Researcher: The target is a DUF1284 domain-containing protein from a Thermoprotei archaeon, and the binder is a nanobody; both are numbered sequentially along the chains shown.

Target sequence: MARLRGHHLICLHFFKPEALGEAFASKARHVLSRLESGEPIIVVDDADEVCSACPYLRGDECAYSEGAEEEIKAMDRDALKLLGLEKGAVTTWSYVKEKVSNVIGEWRSKYCSECEWNKSCFGA

Starting nanobody sequence: EVQLVESGGGLVQAGGSLGLSCSASGLTSDDYSRGWYRQAPGKQREFVARIYSSGHALYADTVKGRFTISRDNAKNTVYLQMNSLKPEDTAVYYCSSRNSRLNEYWGQGTLVTVSS

Backbone model:
């Protein structure tokens, strides 16, 4: 089972993983290939498999900025509310993709205008 | 350049309320999200709340329902209303403004002490 946190269930449909370096890009492409092949997803509330290769991982928490992990956990909870999922749920990438198509407008309005990757995700 | 100045900290009894404010100067647009973080002695700085330019607010679980973040763009000021305060809310509170990882600014902090 692939472990994914809430905002990854939305953002990984759009994110260009090369932005975080080759180690992250290789891991993210590997995970995405498994998801597209139908591997089940278990929803988690902490650092997931994609985080394991992120240059900002410090211990088991994201250190993108100071205090980032708790901010990201709050975003994860909002992502799950939008998707109608809960921690511990088992789902599939195809189910998530359908839900994302319905909520991406609200997600972008809330979070993406101040996100440094907005243009990379949606402008190309 | 950009300066963020927090005010409103002080000593308050448990169950009480306190309002913090953070004035910004030198910000060039309204596209900055504004945040509050806190740090207790010997602890890591932790997220408290953030308000985005859209008006959407995000809260840490430990403060949700008790704290309210708001902003006044005309005054370049962000506020944190803290209600039902607990001793574990004791910390230095830092204001944050961010529009990307390259443009993130912090204030020097204001001390909040909640006595039992």
């Amino acid at each position: 089972m692939a472990r994914l946190r809430g905002h990854h269930l939305i953002c990984l449909h759009f994110f260009k993983p090369e932005a975080l370096g080759e180690a992250f890009a290789s891991k993210a492409r590997h995970v995405l290939s498994r998801l597209e092949s139908g591997e089940p997803i278990i929803v988690v509330d902490d650092a997931d498999e994609v985080c394991s290769a992120c240059p900002y991982l410090r211990g088991d928490e994201c250190a993108y900025s100071e205090g980032a992990e708790e901010e990201i956990k709050a975003m994860d909870r909002d992502a799950l509310k939008l998707l109608g999922l809960e921690k511990g749920a088992v789902t599939t990438w195809s189910y998530v993709k359908e839900k994302v198509s319905n909520v991406i407008g609200e997600w972008r309005s809330k979070y993406c205008s101040e996100c440094e990757w907005n243009k990379s995700c949606f402008g190309a | 350049e950009v300066q963020l100045v927090e005010s409103g900290g002080g000593l308050v009894q448990a169950g009480g309320s306190l309002g913090l404010s953070c004035s910004a100067s030198g910000l060039t647009s309204d596209d900055y999200s504004r945040g509050w973080y806190r740090q207790a002695p010997g602890k890591q700085r932790e997220f408290v709340a953030r308000i985005y330019s859209s008006g959407h607010a995000l809260y840490a679980d430990t403060v949700k329902g008790r704290f309210t973040i708001s902003r006044d763009n005309a005054k370049n000021t962000v506020y944190l209303q803290m209600n039902s305060l607990k001793p574990e809310d004791t910390a230095v509170y830092y204001c944050s403004s961010r529009n990307s990882r390259l443009n993130e600014y912090w204030g020097q902090g204001t001390l909040v002490t909640v006595s039992s």

Every structure and binding effect discussed here is computed, and however plausible, none has been measured.

Researcher: The first design is p.Ser54Asn + p.Ala57Pro, both in CDR2. Ser54 only grazes the target's Ser109 and Lys110, and Ala57 has no steady target contact. What happens?

Modeller: Predicted affinity rises, so both changes enter the parent sequence. Asn54 now hydrogen-bonds to Ser109, to its side chain and its backbone, and rests against it. Pro57 still touches nothing steadily, while the backbone of the binder's Tyr59 gains a hydrogen bond to the target's Arg77. Asparagine's longer polar side chain probably helps at position 54, but the share due to proline can't be separated.

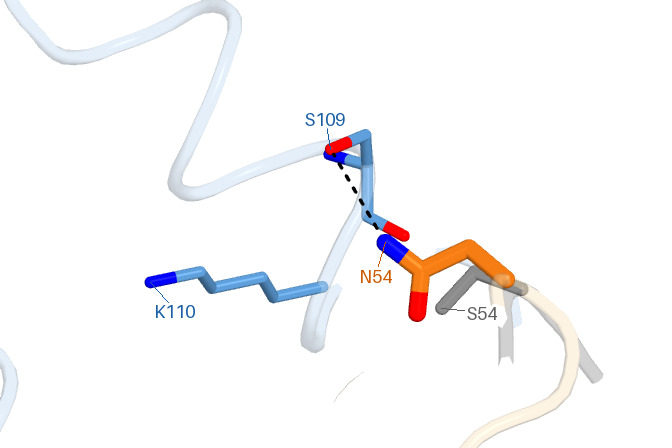
p.Ser54Asn beside the target's Ser109 and Lys110, with the old side chain in gray, the new one in orange and the target's residues in blue. Throughout, dashed lines are the polar contacts of just the one model drawn; the text follows the consensus of the predictions, so the two can differ.

Researcher: On that parent, take p.Ser33Arg + p.Leu58Gly. Ser33, in CDR1, hydrogen-bonds to the target's Glu114. Leu58, in CDR2, lies against the target's Ala74, Met75 and Tyr111.

Modeller: This design is predicted to bind far more weakly, and the parent sequence stands. The model finds no placement it can trust, so new contacts can't be read. Glycine has no side chain to cover that greasy patch, which is a likely part of the loss, though the arginine came along with it.

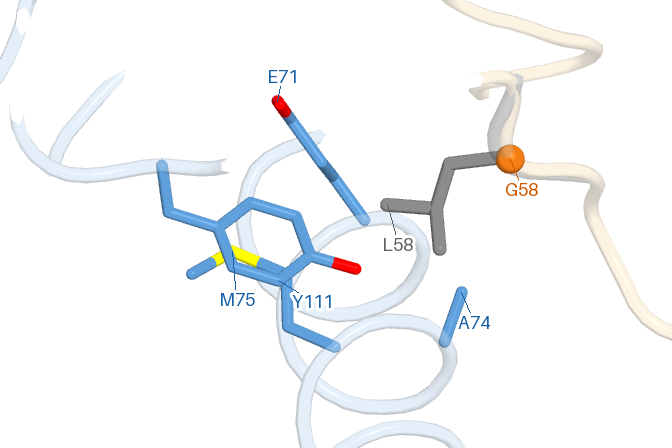
p.Leu58Gly laid onto the earlier design's pose, near the target's Glu71, Ala74, Met75 and Tyr111.

Researcher: Next is p.Ser53His + p.Arg98Pro. Ser53 in CDR2 has only a glancing contact with the target's Ser113. Arg98 in CDR3 forms salt bridges with the target's Glu71 and Glu114 and lies along Glu114. Does the pair help?

Modeller: It is computed to be strongly unfavorable, and neither change is kept. Again the predicted complex is too uncertain to list contacts. Proline carries no charge, so it can't replace arginine's salt bridges to two glutamates. That may explain much of the drop, but the histidine isn't tested alone.

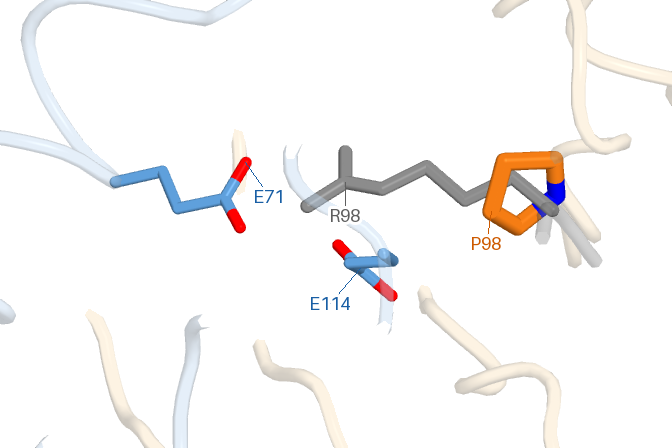
p.Arg98Pro laid onto the earlier design's pose, near the target's Glu71 and Glu114.

Researcher: Now two more CDR3 changes, p.Asn99Tyr + p.Arg101His. Asn99 merely brushes the target's Glu114, while Arg101 sits against the target's Tyr64 and forms a salt bridge with Glu71.

Modeller: Predicted affinity falls, though the complex is still modelled with confidence. His101 makes hydrogen bonds to the target's Tyr56, Tyr64 and Glu116, yet the salt bridge to Glu71 is gone. Tyr99 touches no more than Asn99 did. Elsewhere, the binder's Ser33 loses its hydrogen bond to Glu114 and Arg98 its salt bridge there, while Ser53 gains contacts with Glu114. The new hydrogen bonds apparently don't repay the lost charge pairing. The parent sequence is unchanged.

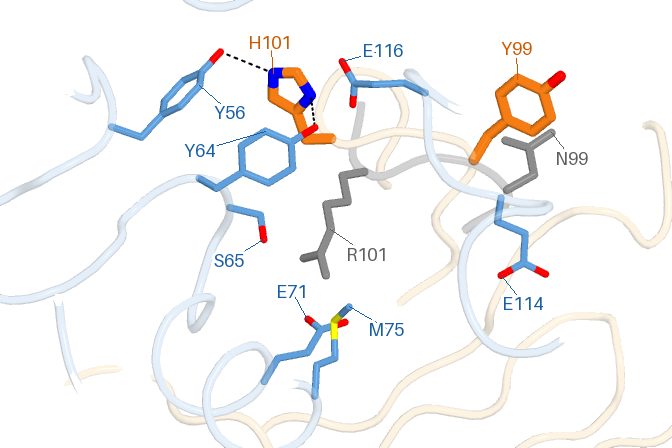
p.Asn99Tyr and p.Arg101His near the target's Tyr56, Tyr64, Ser65, Glu71, Met75, Glu114 and Glu116.

Researcher: What about p.Asn99Arg + p.Arg101Ile, at the same two positions? The old contacts are as before: a light touch on Glu114 from Asn99, and Tyr64 plus the Glu71 salt bridge from Arg101.

Modeller: The design is predicted to bind much more weakly and is dropped. Ile101 still rests on the target's Tyr64 but, being uncharged, can't pair with Glu71. Arg99 stays at the edge of Glu114 without forming a salt bridge, and Arg98 loses its own bridge to that residue. Losing the charge at 101 is a reasonable suspect, with the effect of Arg99 unresolved.

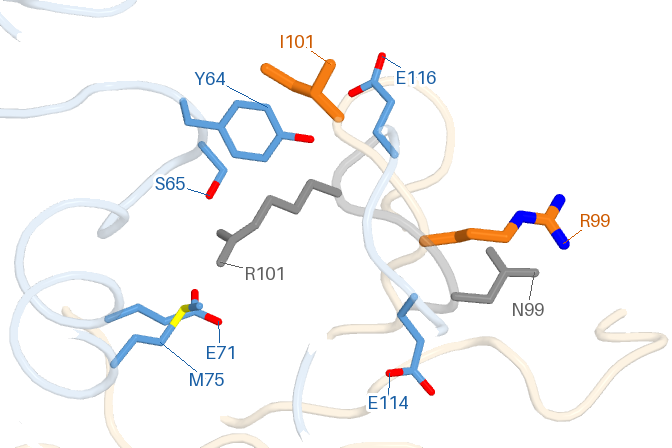
p.Asn99Arg and p.Arg101Ile near the target's Tyr64, Ser65, Glu71, Met75, Glu114 and Glu116.

Researcher: Then p.Tyr52Arg + p.Leu102Phe. Tyr52 in CDR2 hydrogen-bonds to the target's Glu71 and lies against Tyr111 and Glu114. Leu102 in CDR3 rests on the target's Glu116.

Modeller: A large fall in predicted affinity, and the parent sequence carries on as it was. The model no longer gives a dependable pose. An arginine might be expected to suit nearby glutamates, but it lacks the tyrosine's aromatic ring, which may matter beside Tyr111. The pair leaves the phenylalanine's part unknown.

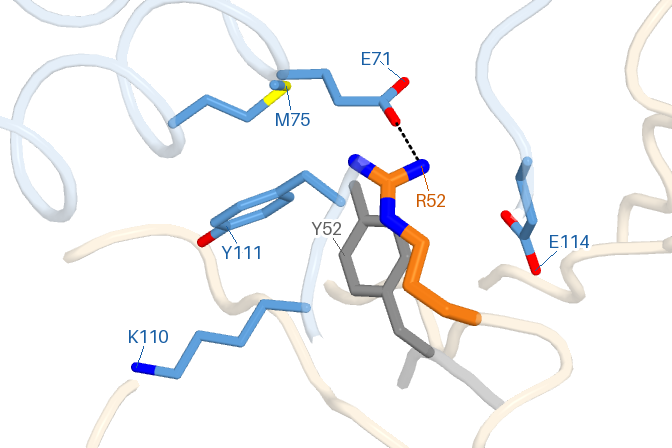
p.Tyr52Arg near the target's Glu71, Met75, Lys110, Tyr111 and Glu114.

Researcher: The next design is p.Asn54Ser + p.Asn99Glu. Asn54 holds the target's Ser109 through hydrogen bonds to its side chain and backbone; Asn99 just reaches Glu114.

Modeller: It is computed to be unfavorable, so Asn54 and Asn99 both stay. Ser54 keeps only the hydrogen bond to the backbone of Ser109. Glu99 remains at the margin of the target's Glu114, where two negative charges would tend to repel. A shorter side chain at 54 and like charges at 99 are both plausible causes, and this design can't rank them.

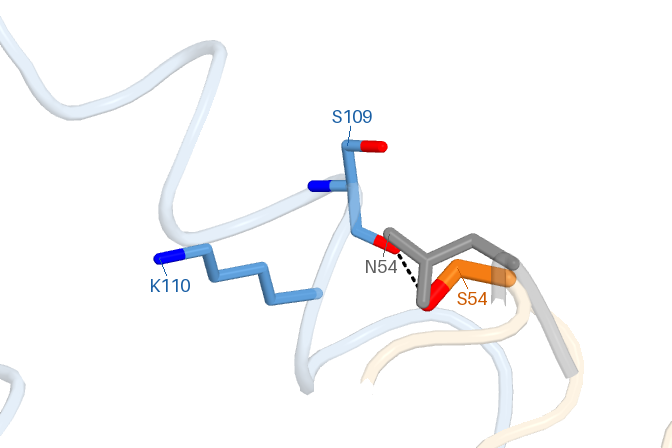
p.Asn54Ser near the target's Ser109 and Lys110.

Researcher: How does p.Arg98Asn + p.Asn99His fare? Arg98 bridges the target's Glu71 and Glu114, and Asn99 has its slight contact with Glu114.

Modeller: Far worse than the parent by prediction, and not carried forward. Asn98 has no steady contact with the target at all, and His99 adds nothing beyond the old light touch. The likely reason is that asparagine, shorter and neutral, can't pair with the glutamates as arginine does.

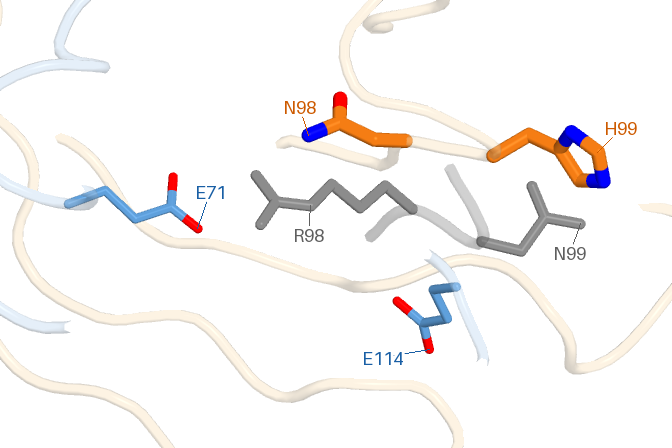
p.Arg98Asn and p.Asn99His near the target's Glu71 and Glu114.

Researcher: Positions 33 and 58 again, now as p.Ser33Thr + p.Leu58Asn. Ser33 hydrogen-bonds to Glu114, and Leu58 covers the target's Ala74, Met75 and Tyr111.

Modeller: The design is predicted to bind much more weakly, with no reliable pose to read, and the parent sequence holds. Threonine keeps a hydroxyl group like serine's, so the polar asparagine facing a largely greasy patch is the easier loss to explain. That remains a guess, since the two changes came together.

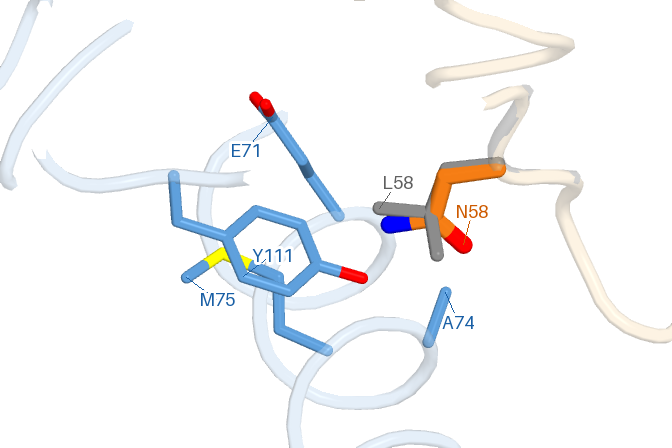
p.Leu58Asn laid onto the earlier design's pose, near the target's Glu71, Ala74, Met75 and Tyr111.

Researcher: Consider p.Asn54Ser + p.Arg101Ile. The first gives up asparagine's place at Ser109; the second replaces the arginine that meets Tyr64 and Glu71.

Modeller: Predicted affinity falls steeply, and both changes are discarded. Ser54 retains one hydrogen bond, to the backbone of Ser109. Ile101 still rests on the target's Tyr64, without the salt bridge to Glu71. Isoleucine at 101 has now appeared with two different partners, with a large predicted loss each time, which strengthens the case for a charged residue there.

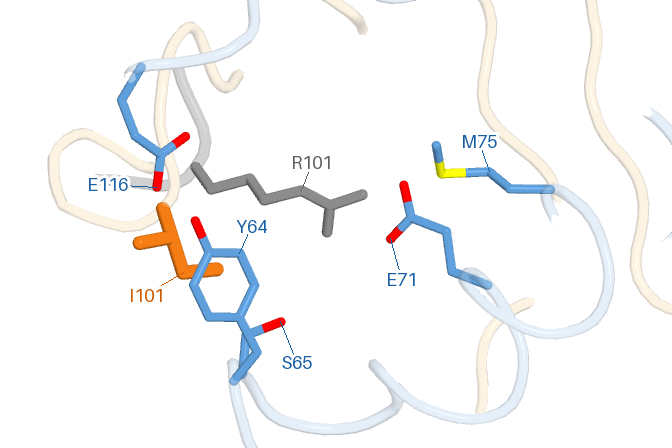
p.Arg101Ile near the target's Tyr64, Ser65, Glu71, Met75 and Glu116.

Researcher: And p.Asn54Ser + p.Gly55Arg? Asn54 has its contacts with Ser109, while Gly55, also in CDR2, makes no steady contact with the target.

Modeller: This one is predicted to bind more weakly, so the parent sequence stays put. Ser54 now only skims the target's Ser109 and Lys110, and Arg55 finds no steady partner. The lost hydrogen bonds at Ser109 are a probable cause; an arginine placed near Lys110 may not help either, as both are positive.

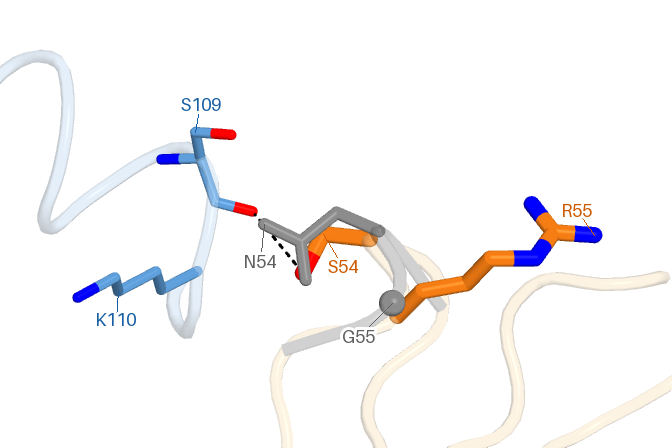
p.Asn54Ser and p.Gly55Arg near the target's Ser109 and Lys110.

Researcher: Next, p.Ser33Asn + p.His56Tyr. Ser33 hydrogen-bonds to Glu114. His56 in CDR2 lies against the target's Lys110 and Tyr111 and hydrogen-bonds to Tyr111.

Modeller: It is computed to be highly unfavorable, and the parent keeps Ser33 and His56. The model can't place this complex with confidence. Both new residues are larger than the old ones, so crowding is possible, but the contacts don't show which change does the harm.

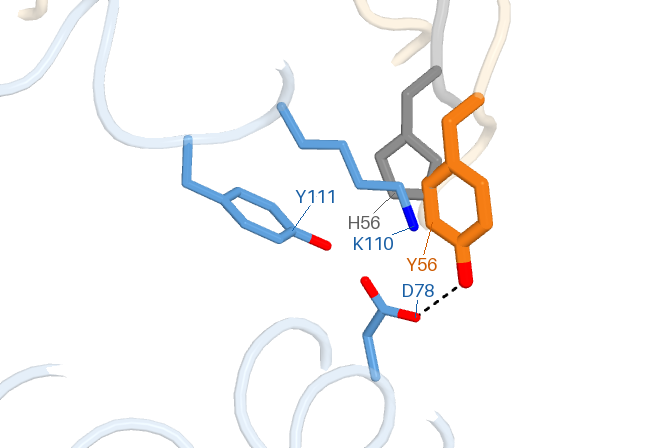
p.His56Tyr near the target's Asp78, Lys110 and Tyr111.

Researcher: In CDR3, p.Asn99Glu + p.Ser100Thr. Both old residues make only slight contact with the target's Glu114.

Modeller: Predicted affinity falls, and neither change is retained. Glu99 still just reaches Glu114, Thr100 has no steady contact, and the binder's Leu58 loses its hold on Met75. Negative charge near Glu114 again looks unhelpful, as it did when glutamate at 99 came with serine at 54. Threonine's role is open.

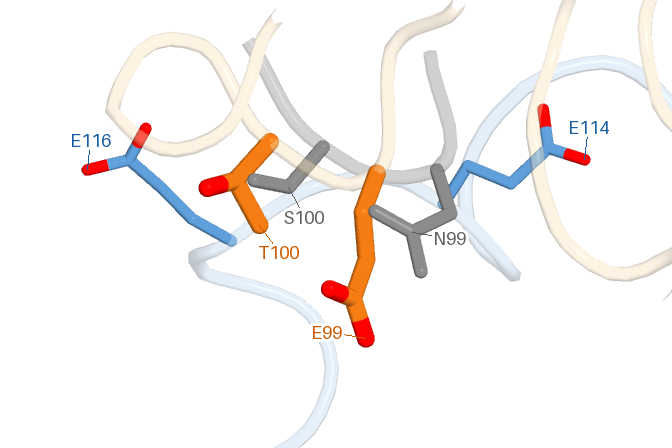
p.Asn99Glu and p.Ser100Thr near the target's Glu114 and Glu116.

Researcher: Now p.His56Gln + p.Ser100Thr. His56 touches Lys110 and Tyr111, with a hydrogen bond to Tyr111; Ser100 has its slight contact with Glu114.

Modeller: The design is predicted to bind more tightly, and both changes join the parent sequence. Gln56 rests on the target's Lys110 but gives up Tyr111, and Thr100 touches Glu114 as lightly as serine did. Asn54 now also leans on Lys110, though it loses its hydrogen bond to the backbone of Ser109. The backbone of Pro57 gains a hydrogen bond to Lys110, while that of Tyr59 loses its bond to Arg77. With contacts both gained and lost, the contacts don't clearly explain the improvement.

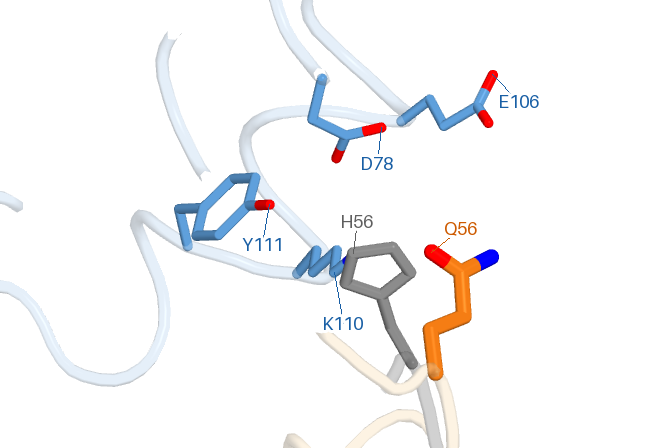
p.His56Gln near the target's Asp78, Glu106, Lys110 and Tyr111.

Researcher: On the updated parent, try p.Tyr52Ser + p.Leu58Tyr. Tyr52 hydrogen-bonds to Glu71 and lies against the target's Lys110, Tyr111 and Glu114; Leu58 sits on Ala74 and Met75.

Modeller: Much weaker binding is predicted, without a trustworthy pose, so the parent is not altered. Serine is too small to replace the broad contact of Tyr52, and tyrosine is bulkier than leucine at 58. Either could contribute.

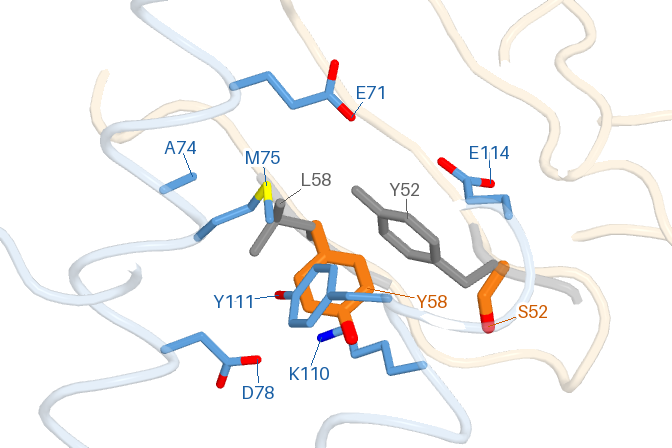
p.Tyr52Ser and p.Leu58Tyr laid onto the earlier design's pose, near the target's Glu71, Ala74, Met75, Asp78, Lys110, Tyr111 and Glu114.

Researcher: What of p.Asn54Phe + p.Arg98Ser? Asn54 hydrogen-bonds to Ser109 and touches Lys110; Arg98 forms salt bridges with the target's Glu71 and Glu114.

Modeller: Predicted affinity drops sharply, and the changes go no further. No dependable contacts emerge. Serine, like the proline and asparagine tried earlier at 98, can't supply arginine's positive charge. Phenylalanine also lacks the polar group that Asn54 offers Ser109, so the blame may be shared.

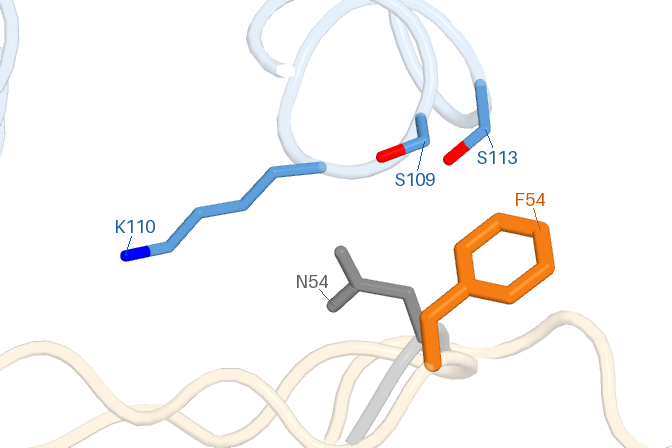
p.Asn54Phe laid onto the earlier design's pose, near the target's Ser109, Lys110 and Ser113.

Researcher: Another pair is p.Ser33Arg + p.Asn54Tyr, replacing the serine bonded to Glu114 and the asparagine at Ser109 and Lys110.

Modeller: It is predicted to bind far more weakly, again with an unreliable pose, and the parent sequence remains. Tyrosine is polar at its tip but much larger than asparagine, so size may be the problem at 54. Arginine at 33 has now failed with two partners, despite the nearby glutamate; the contacts don't say why.

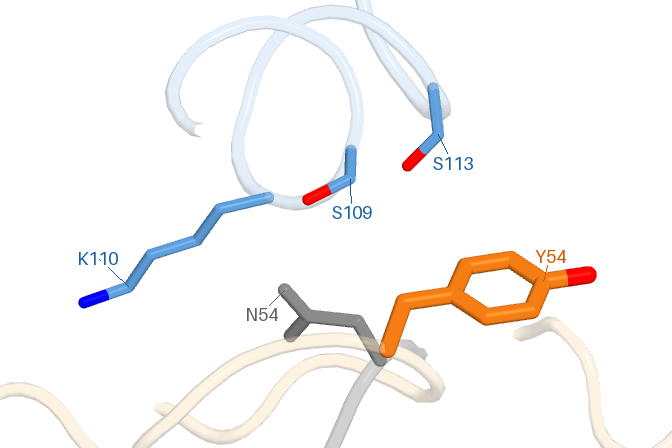
p.Asn54Tyr laid onto the earlier design's pose, near the target's Ser109, Lys110 and Ser113.

Researcher: Then p.Asn99Ser + p.Leu102Pro, both in CDR3. Asn99 lightly touches the target's Ser113 and Glu114, and Leu102 rests on Tyr64 and Glu116.

Modeller: This design is computed to be favorable, and both changes are carried into the parent sequence. Ser99 keeps the same light contacts. Pro102 stays on Tyr64 but leaves Glu116, which Thr100 now touches. The backbone of Arg101 gains a hydrogen bond to Tyr64, and Leu58 regains contact with Tyr111. These gains around the loop may account for the rise, without showing which change matters more.

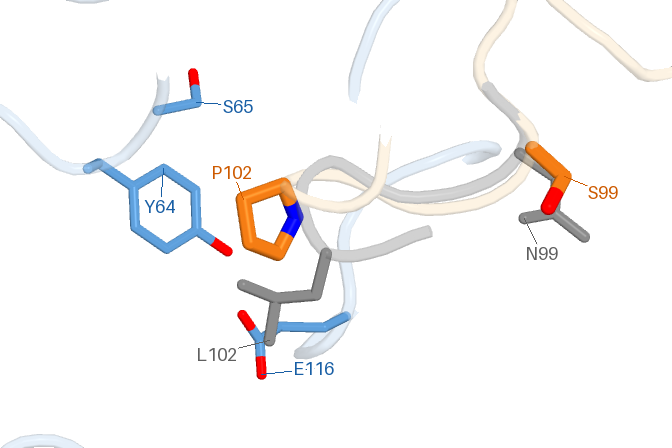
p.Asn99Ser and p.Leu102Pro near the target's Tyr64, Ser65 and Glu116.

Researcher: Where does the sequence end up?

Modeller: The last parent sequence is the best overall, and its predicted affinity is far above the starting nanobody's. It carries p.Ser54Asn + p.His56Gln + p.Ala57Pro + p.Asn99Ser + p.Ser100Thr + p.Leu102Pro.

Final nanobody sequence: EVQLVESGGGLVQAGGSLGLSCSASGLTSDDYSRGWYRQAPGKQREFVARIYSNGQPLYADTVKGRFTISRDNAKNTVYLQMNSLKPEDTAVYYCSSRSTRPNEYWGQGTLVTVSS

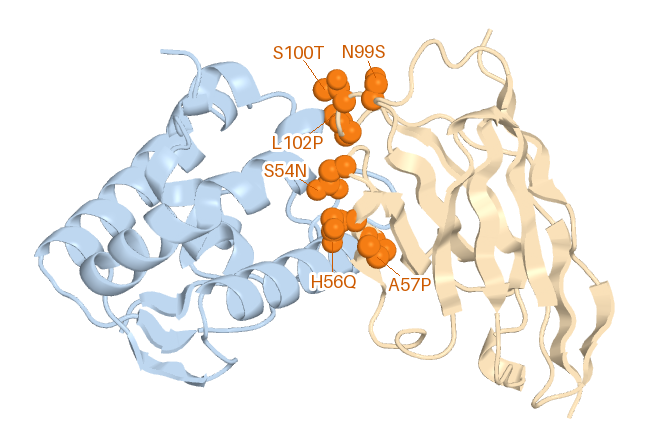
The whole final complex, with the target in pale blue, the binder in pale orange and the side chains that differ from the start as orange spheres.

Researcher: So what does this target want from a binder?

Modeller: The predictions favor positive charge facing its acidic patch. The binder's Arg98 and Arg101 both pair with Glu71, and Arg98 also reaches Glu114. Every neutral replacement at 98 comes with a large predicted loss, and so does isoleucine at 101; histidine at 101 costs less but still loses. Arg50 also pairs with Glu71, Arg45 with Glu66, and the binder's Asp61 with the target's Arg77. Those three were never varied, so keeping them is a sensible default, not a tested rule.

Beside the charges, Leu58 covers Ala74, Met75 and Tyr111. A medium-sized greasy side chain seems right there, since glycine, asparagine and tyrosine all appear in failing designs. Tyr52 joins an aromatic ring to a hydrogen bond with Glu71, and neither arginine nor serine stands in for it. At 54, a compact polar residue that reaches Ser109 is favored: asparagine does better than serine in each pairing tried, and large aromatics fare badly.

Small residues suit the lightly touching positions. Ser33 is best left alone, although each of its replacements came with another change. At 99, serine is accepted, while glutamate near Glu114 is best avoided. Glutamine at 56, threonine at 100 and proline at 57 and 102 all sit in improved designs, but their separate contributions remain unknown.